# Questions and answers on an antibody Fv against a bacterial nucleotidyl transferase domain

What stands out on this target? A helix phenylalanine, with acidic and basic residues close by, offers an antibody a greasy patch in charged surroundings. The target is a polymerase nucleotidyl transferase domain-containing protein from Bacteria.

Target sequence: MKAIRRATQKEIKDLSEQIAREFHPTKIILFGSYAHGKPSWDSDVDLLIVMPFKGRPNRQAVEIRSRIDTPVALDLLVRTPQQVSQRLAMGDTFMCDILERGEVVYEAHN

The binder is an antibody Fv, a VH paired with a VL, numbered sequentially along each chain.

Starting sequence, VH then VL: VH: EVQLVQSGGDLVQPGGSLRLSCAVSGFSIEDRTMTWVRQAPGRGLEWVSLIHFSGRIYYADSVKGRFTISRDNSKNTLYLQMNSLRVEDTAVYYCARNKHHRYSHGYLAYWGQGTLVTVSS VL: DIQMTQSPSALSASVGDRVTITCQASQDVFDDLNWYQQKPGKAPKLLIYDADELLTGVPSRFSGGGSGTDFTFTISSLQPEDIATYYCHQSLKSPQTFGQGTKVELK

Predicted structure:
């Protein structure tokens, strides 16, 4: 059972670096209350992981979740760069909010 | 336990006003996407309004300008203020919440019990 | 607005039958397609989200499939408690929209 407390900025940064090391995303974006609000005791850390992959996004998210060990309550959204672009072109308001109001916490060089 | 308990349904005349309440427990409403859905008697489901986790608000065209979605974080309660009511607004109104842990928005994992609004002369 | 069209609007089937309901979106909704069950006098209940993800606690006889514009919902072996109206729902774009519903009855 995970401890109920707010994650620190350092914990979020360390987590994003761990994900980056294991999965080599192009970008990780923090969104939700940790990015632009006041997180409550029951808030998850919400991350958008932009990376290449095949298959269904939810299965990729399960794979990432299974490989990381963290006390942080974590909610992962995984999209390919093409999926992000397609959703923006189609008017996905959720994706728009993530990109407009989210905080980039990792971005690949090159 | 997640619970959404609704109140405020009534019989009102056309042109009247009514405020629906959805009191939640088992989670904080502050950083959640919350949705109102209605169902006219004998009809299907109709999306009415949504307040996004970011605070951005959306309305169906049929209610825009007449209905206002809001929340009071200190009372952990969602509201729908309905003004200039019409007969076609007669429906059972449901509040609903997306699952917090999910990777996509918009699907409605938790529902209130519904409250009937009847608009009749 | 994205129109969601369900087929059929009603069906009758026997216990043990395989039941299939289709949902067609007027434009691409990716995998942002959800299925709900509603019994008379009750709030809708989510069964399947993101086209094919079964909500925890939902019996495995329920399944979903498809992506883009064409989606299916299947009950592999109909049980008496599955008598209800079923709705598809696109959650990609506001205004979000539901299909008109499919009423499933016992034969």
């Amino acid at each position: 059972m995970k401890a109920i407390r707010r994650a620190t900025q350092k914990e979020i940064k360390d987590l994003s670096e761990q994900i980056a090391r294991e999965f080599h995303p192009t970008k990780i974006i923090l969104f939700g209350s940790y990015a632009h609000g006041k997180p409550s005791w029951d808030s998850d850390v919400d991350l958008l992981i932009v990376m290449p992959f095949k298959g269904r996004p939810n299965r990729q998210a399960v794979e990432i979740r299974s490989r990381i060990d963290t006390p942080v309550a974590l909610d992962l959204l995984v999209r390919t760069p093409q999926q992000v672009s397609q959703r923006l072109a189609m008017g996905d308001t959720f994706m728009c909010d993530i990109l407009e109001r989210g905080e980039v916490v990792y971005e690949a060089h090159n | 336990e997640v619970q959404l308990v609704q109140s405020g349904g009534d019989l009102v005349q056309p042109g009247g006003s009514l405020r629906l309440s959805c009191a939640v427990s088992g989670f904080s409403i502050e950083d959640r996407t919350m949705t109102w859905v209605r169902q006219a008697p004998g009809r299907g489901l109709e999306w009415v309004s949504l307040i996004h986790f970011s605070g951005r608000i959306y309305y169906a065209d049929s209610v825009k300008g007449r209905f206002t979605i809001s929340r009071d974080n200190s009372k952990n309660t969602l509201y729908l203020q309905m003004n200039s009511l019409r007969v076609e607004d007669t429906a059972v109104y449901y509040c609903a919440r997306n699952k917090h842990h999910r990777y996509s928005h918009g699907y409605l994992a938790y529902w209130g019990q519904g409250t009937l609004v009847t608009v009749s002369s | 607005d994205i129109q969601m069209t369900q087929s059929p609007s009603a069906l009758s089937a026997s216990v043990g039958d395989r039941v299939t309901i289709t949902c067609q979106a007027s434009q691409d909704v990716f995998d942002d397609l959800n299925w709900y069950q509603q019994k008379p006098g009750k709030a809708p209940k989510l069964l399947i989200y993101d086209a094919d993800e079964l909500l925890t606690g939902v019996p495995s006889r329920f399944s979903g499939g498809g992506s883009g514009t064409d989606f299916t919902f299947t009950i592999s072996s109909l049980q008496p408690e599955d008598i209800a109206t079923y709705y598809c729902h696109q959650s990609l774009k506001s205004p979000q929209t539901f299909g008109q519903g499919t009423k499933v009855e016992l034969k």

The landmark is the target's Phe94. In the starting model, VH His52, Phe53 and His105 lie against it. VH Arg56 pairs with target Asp97 and Glu100, VH Arg32 with Asp42, and VL Asp32 with Arg87. Below, binder residues carry the label VH or VL.

Every structure and every binding outcome here is computed, not measured. Each step tests its replacements on the parent sequence, meaning the best-ranked design so far.

## Step 1: VH R32Y

What happens when Arg32, in CDR-H1, becomes tyrosine in the starting sequence?

Result: R32Y ranks far worse, so the parent sequence stays as it is. The arginine forms a salt bridge with target Asp42. The tyrosine's position is too uncertain in the model to assign it contacts. A likely reason is charge: neutral tyrosine cannot replace the arginine's ionic pairing with an acid.

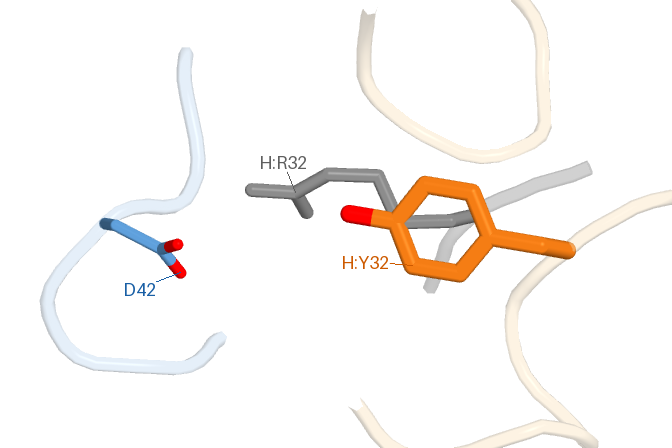
Close-up of VH R32Y with target Asp42; the old side chain is gray, the new one orange and the target blue. These views use one predicted model apiece and draw its polar contacts as dashes; the text counts only contacts that most of the models share.

## Step 2: VL F30L

Does a smaller greasy residue suit position 30 of CDR-L1, where the parent sequence has phenylalanine?

Result: F30L is a better predicted binder and becomes the new parent sequence. Both side chains lie against target Gln86, Arg87 and Met90. Nearby, VL Asp28 gains contact with Met90, while VL Asp50 loses a hydrogen bond to Asn58. The contacts explain little of the gain; perhaps leucine's smaller size simply fits better.

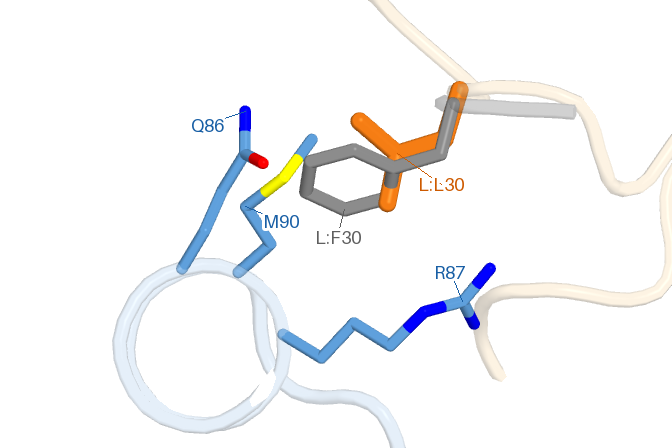
Close-up of VL F30L with target Gln86, Arg87 and Met90.

## Step 3: VH S28T + VH H100T

Can threonine replace both Ser28 in CDR-H1 and His100 in CDR-H3?

Result: the pair ranks level with the parent sequence, which is kept. At position 28 the backbone hydrogen bond to target Asp42 persists, and the threonine side chain adds hydrogen bonds to Ser40 and Asp42. Position 100 makes only slight contact before and after. VL Asp31 loses its salt bridge with target Arg56. Serine and threonine both carry a hydroxyl, which may be why so little changes.

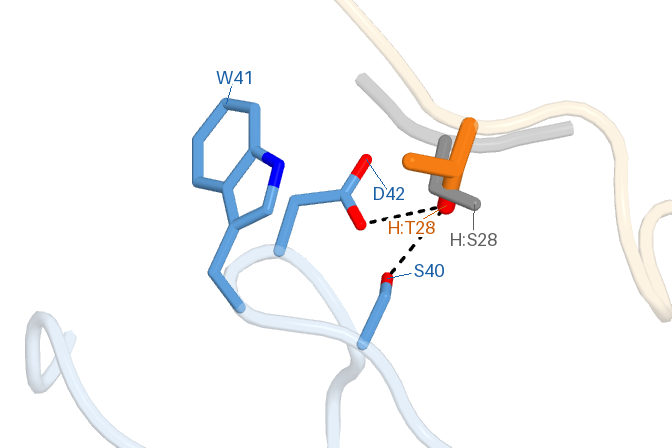
Close-up of VH S28T with target Ser40, Trp41 and Asp42.

## Step 4: VH R56Y + VL S94R

What if CDR-H2 loses an arginine at position 56 while CDR-L3 gains one at position 94?

Result: this pair is predicted to bind much more weakly, and the parent sequence stands. VH Arg56 has salt bridges with target Asp97 and Glu100; Tyr56 instead contacts and hydrogen-bonds Arg101. VL Arg94 gains a hydrogen bond to Thr93, but VH His52 loses its contacts with Thr93 and Phe94, and VH Ser54 its hydrogen bond to Asp97. The loss of ionic pairing may contribute, though this step cannot say which replacement is responsible.

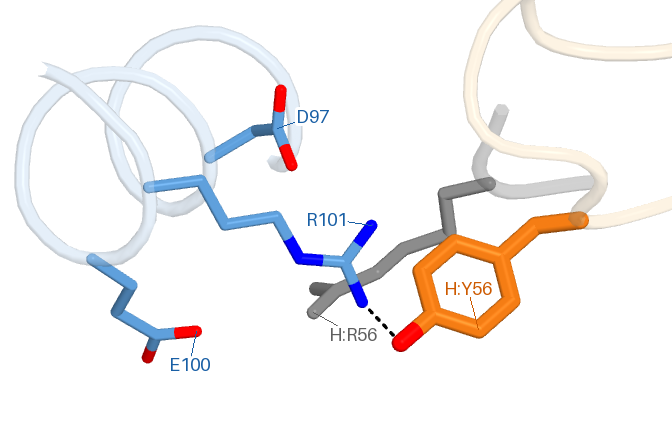
Close-up of VH R56Y, from the pair with VL S94R, with target Asp97, Glu100 and Arg101.

## Step 5: VH R56Y

And if Arg56 of CDR-H2 becomes tyrosine alone?

Result: there is no real change in rank, and the parent sequence is retained. The salt bridges to target Asp97 and Glu100 go, but Tyr56 rests against Asp97 and Arg101 and hydrogen-bonds Glu100. Tyrosine's polar, aromatic side chain plausibly compensates for the missing charge. R56Y alone therefore does not account for the large drop in step 4, which points to S94R or to the combination.

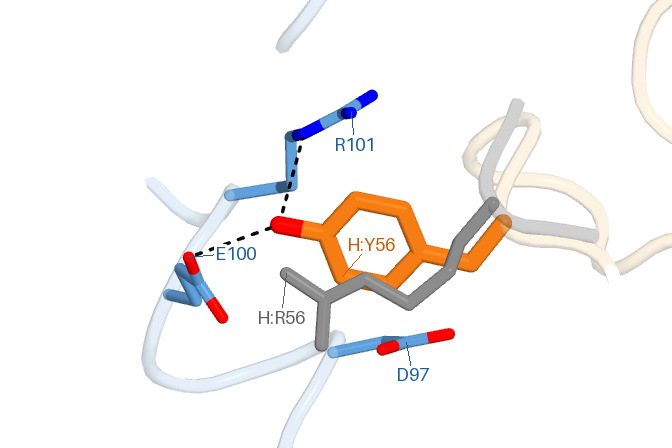
Close-up of VH R56Y alone with target Asp97, Glu100 and Arg101.

## Step 6: VL L92F

Is there room for a phenylalanine at Leu92 in CDR-L3?

Result: L92F is far less likely to bind, by the model, and is not carried forward. Leucine sits against target Asp92, whereas the phenylalanine cannot be placed reliably. The larger aromatic ring may be too big for this spot, but without a dependable position that remains a guess.

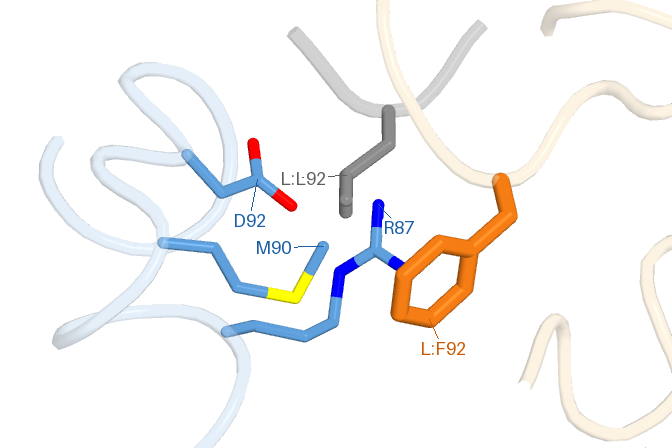
Close-up of VL L92F with target Arg87, Met90 and Asp92.

## Step 7: VL S94G

What does Ser94 in CDR-L3 contribute, if glycine removes its side chain?

Result: S94G ranks the same as the parent sequence, which stays. The serine has only a slight contact with target Thr93, and glycine has no lasting one. With so little to lose, a neutral outcome is unsurprising. Elsewhere, VH His101 gains contact with Asp75, and VH Arg102 gains a salt bridge with Asp42 and a hydrogen bond to Ser43, without improving the rank.

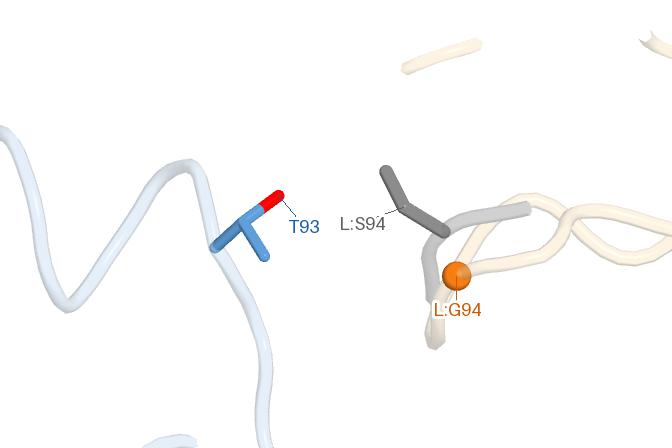
Close-up of VL S94G with target Thr93.

## Step 8: VH S104F + VL L30I

Do a phenylalanine at position 104 of CDR-H3 and an isoleucine at position 30 of CDR-L1 help together?

Result: the pair is a poorer predicted binder, and the parent sequence remains. VH Phe104 gains contact with target Phe31 and Leu77, while VL Ile30 keeps leucine's neighbors, Gln86, Arg87 and Met90. Lost are VH His105's contact with Phe94 and VL Glu53's contact and hydrogen bond with Asn58. The bulky phenylalanine may disturb its surroundings, but the two effects are not separated.

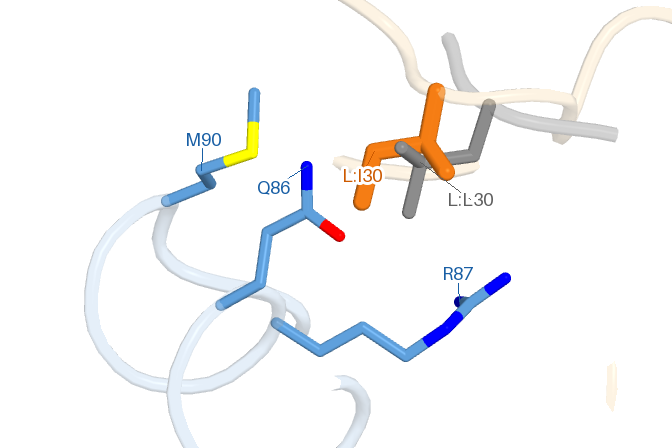
Close-up of VL L30I, from the pair with VH S104F, with target Gln86, Arg87 and Met90.

## Step 9: VH Y103F + VL D32R

What follows from removing a hydroxyl at CDR-H3 position 103 and reversing a charge at CDR-L1 position 32?

Result: the pair ranks far worse and is dropped. VH Tyr103 hydrogen-bonds target Asn58, which phenylalanine's side chain cannot do; Phe103 touches Phe31 and Leu77 instead. VL Asp32 has a salt bridge with Arg87, whereas Arg32 sits near Arg79 and Arg87. Repulsion between like charges is a plausible cause, yet neither replacement is tested alone.

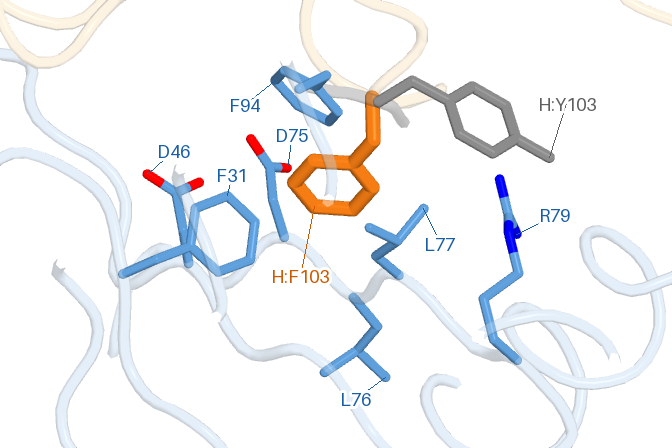
Close-up of VH Y103F, from the pair with VL D32R, with target Phe31, Asp46, Asp75, Leu76, Leu77, Arg79 and Phe94.

## Step 10: VH H105S + VL E53I

Can His105 of CDR-H3 become serine while Glu53 of CDR-L2 becomes isoleucine?

Result: the model sees no meaningful difference, and the parent sequence is kept. VH Ser105 still touches target Phe94 but loses the hydrogen bond to Asp92. VL Ile53 still touches Asn58, without glutamate's hydrogen bond there or its salt bridge with Arg59. The surviving contacts may be enough to hold the rank.

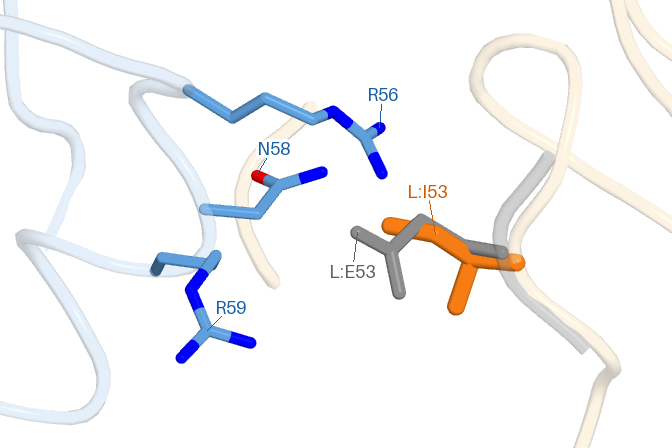
Close-up of VL E53I, from the pair with VH H105S, with target Arg56, Asn58 and Arg59.

## Step 11: VH Y58H

Does position 58 of CDR-H2 need its tyrosine, or will histidine do?

Result: Y58H performs on a par with the parent sequence, which is unchanged. Both residues lie against target Thr93. Both are aromatic, so the swap probably preserves what this modest contact offers.

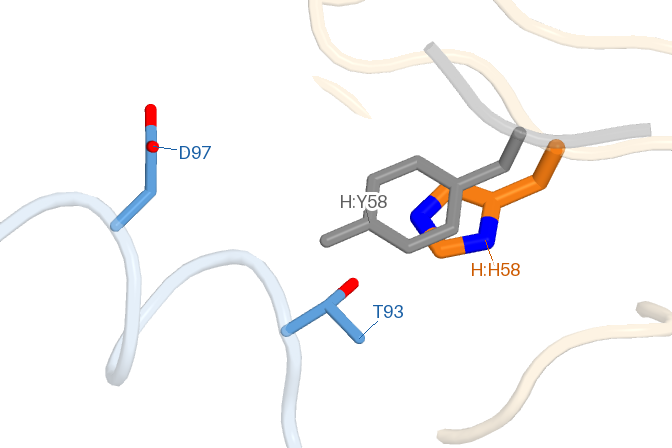
Close-up of VH Y58H with target Thr93 and Asp97.

## Step 12: VH G106D + VL D31F

What if CDR-H3 gains an acid at position 106 and CDR-L1 loses one at position 31?

Result: the prediction barely moves, and the parent sequence stays. VH Asp106 makes only faint contact with target Phe94, where glycine has none. VL Asp31's salt bridge with target Arg56 gives way to contact between Phe31 and the same arginine. That contact may offset the lost ionic pairing.

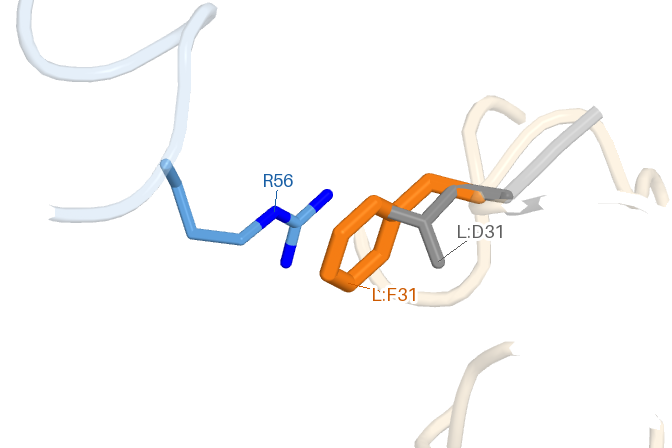
Close-up of VL D31F, from the pair with VH G106D, with target Arg56.

## Step 13: VH E30P

Does Glu30 in CDR-H1 matter, or can proline take its place?

Result: E30P ranks about equal, so the parent sequence holds. Glutamate has a slight contact with target Lys38 and proline has none that lasts. Little is lost here, while VH Ser28 gains hydrogen bonds to Ser40 and Asp42.

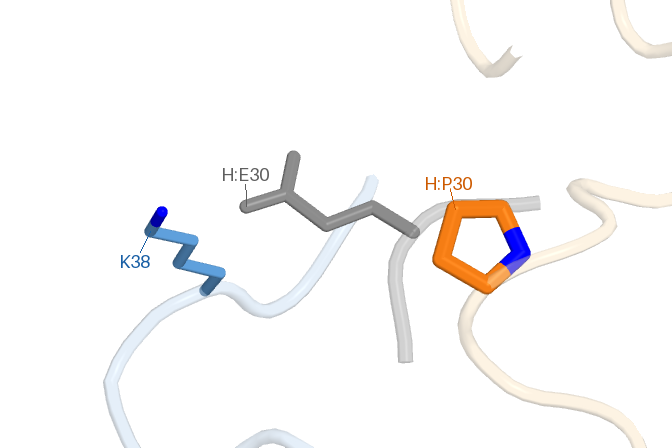
Close-up of VH E30P with target Lys38.

## Step 14: VH F53S + VH S104L

Can greasy bulk move from position 53 of CDR-H2 to position 104 of CDR-H3?

Result: this pair is predicted to weaken binding and is not adopted. VH Phe53 lies against target Phe31, Gly32 and His36; Ser53 reaches nothing. VH Leu104 gains Phe31, Leu77, Phe94 and Ile98, but VH His105 loses Phe94. Small, polar serine probably cannot replace phenylalanine's contacts, though the pair leaves the blame shared.

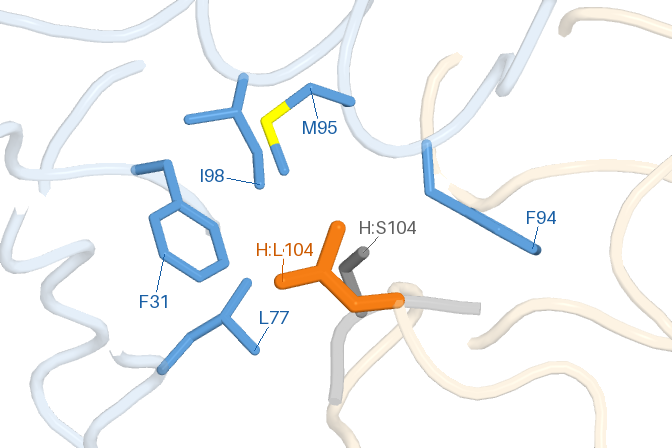
Close-up of VH S104L, from the pair with VH F53S, with target Phe31, Leu77, Phe94, Met95 and Ile98.

## Step 15: VH D31S + VH R102T

What if two charges disappear together, Asp31 from CDR-H1 and Arg102 from CDR-H3?

Result: the pair is predicted to strengthen binding and becomes the new parent sequence. VH Ser31 still touches target Ser33. VH Arg102's backbone hydrogen bond to Asp75 is replaced by slight contact of Thr102 with Asp75 and Leu76, and VH Arg56 gains contact with Arg101. These changes do not clearly explain the gain, nor show which replacement brings it.

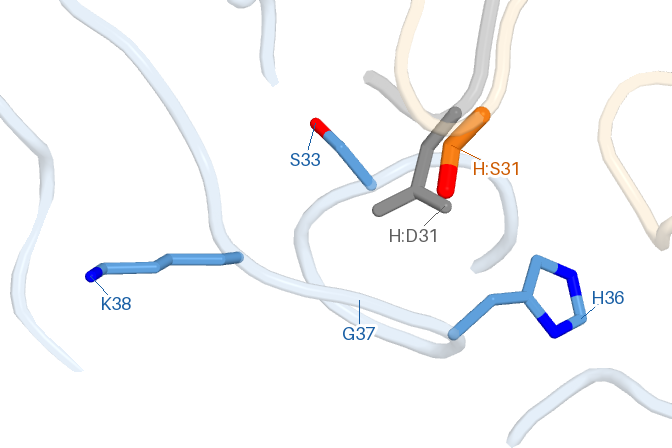
Close-up of VH D31S, from the pair with VH R102T, with target Ser33, His36, Gly37 and Lys38.

## Step 16: VH S104L + VH G106L

Do two leucines in CDR-H3, at positions 104 and 106, add useful greasy contact?

Result: the double replacement ranks worse, leaving the parent sequence in place. VH Leu104 contacts target Leu76 and Leu77, and Leu106 contacts Phe94. Meanwhile VH Ser54 loses its backbone hydrogen bond to Arg101, and VH Arg56 its contact there. The added bulk may cost more in CDR-H2 than it earns in CDR-H3.

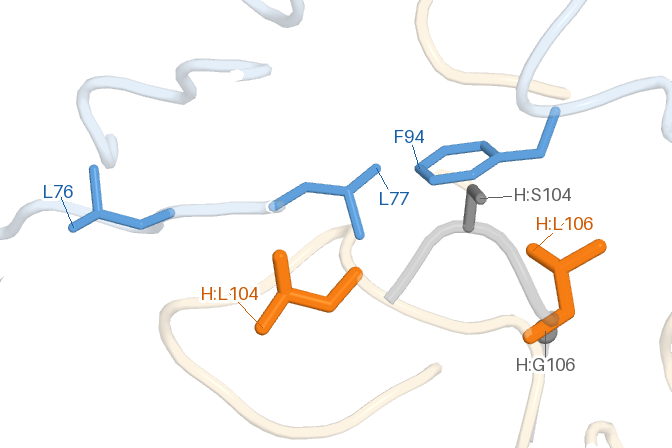
Close-up of VH S104L + VH G106L, the old binder laid onto the new pose, with target Leu76, Leu77 and Phe94.

## The final design: VL F30L + VH D31S + VH R102T

Which sequence ranks best overall? It is the parent sequence from step 15, carrying three replacements. It ranks far better than the start, and its modelled interface is moderately confident.

Final sequence, VH then VL: VH: EVQLVQSGGDLVQPGGSLRLSCAVSGFSIESRTMTWVRQAPGRGLEWVSLIHFSGRIYYADSVKGRFTISRDNSKNTLYLQMNSLRVEDTAVYYCARNKHHTYSHGYLAYWGQGTLVTVSS VL: DIQMTQSPSALSASVGDRVTITCQASQDVLDDLNWYQQKPGKAPKLLIYDADELLTGVPSRFSGGGSGTDFTFTISSLQPEDIATYYCHQSLKSPQTFGQGTKVELK

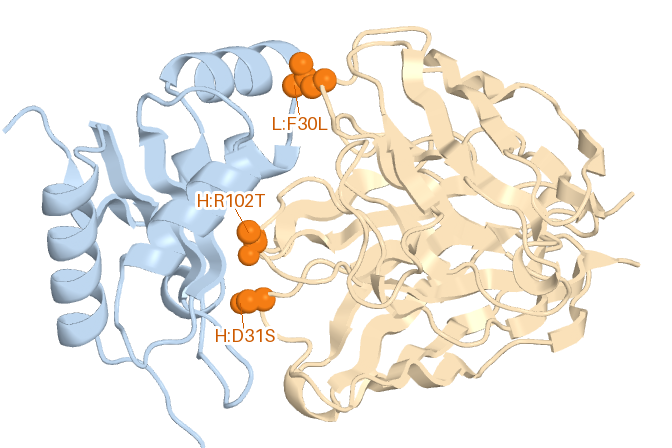
The whole final complex, target pale blue and binder pale orange, with the side chains that differ from the start as orange spheres.

## What does this target want from a binder?

The predictions favor a positive charge at VH 32, facing target Asp42; tyrosine there is costly. At VH 56, facing Asp97 and Glu100, arginine works, but tyrosine alone does as well. An acid at VL 32 suits Arg87, and arginine there appears only in a far worse pair.

Around Phe94, the predictions favor keeping VH Phe53, though its loss is tested only alongside S104L. On the light chain, leucine is preferred to phenylalanine at both VL 30, near Met90, and VL 92, near Asp92. Isoleucine at VL 30 remains unresolved.

Some positions look forgiving: VH 30 accepts proline, VH 58 histidine and VL 94 glycine. Arginine at VL 94 is best avoided, as it appears only in a far worse pair. Large greasy residues at VH 104 are also a poor bet: all three pairs containing one rank worse, though none tests it alone. VH Ser31 and Thr102 are worth keeping together, since their separate effects are unknown.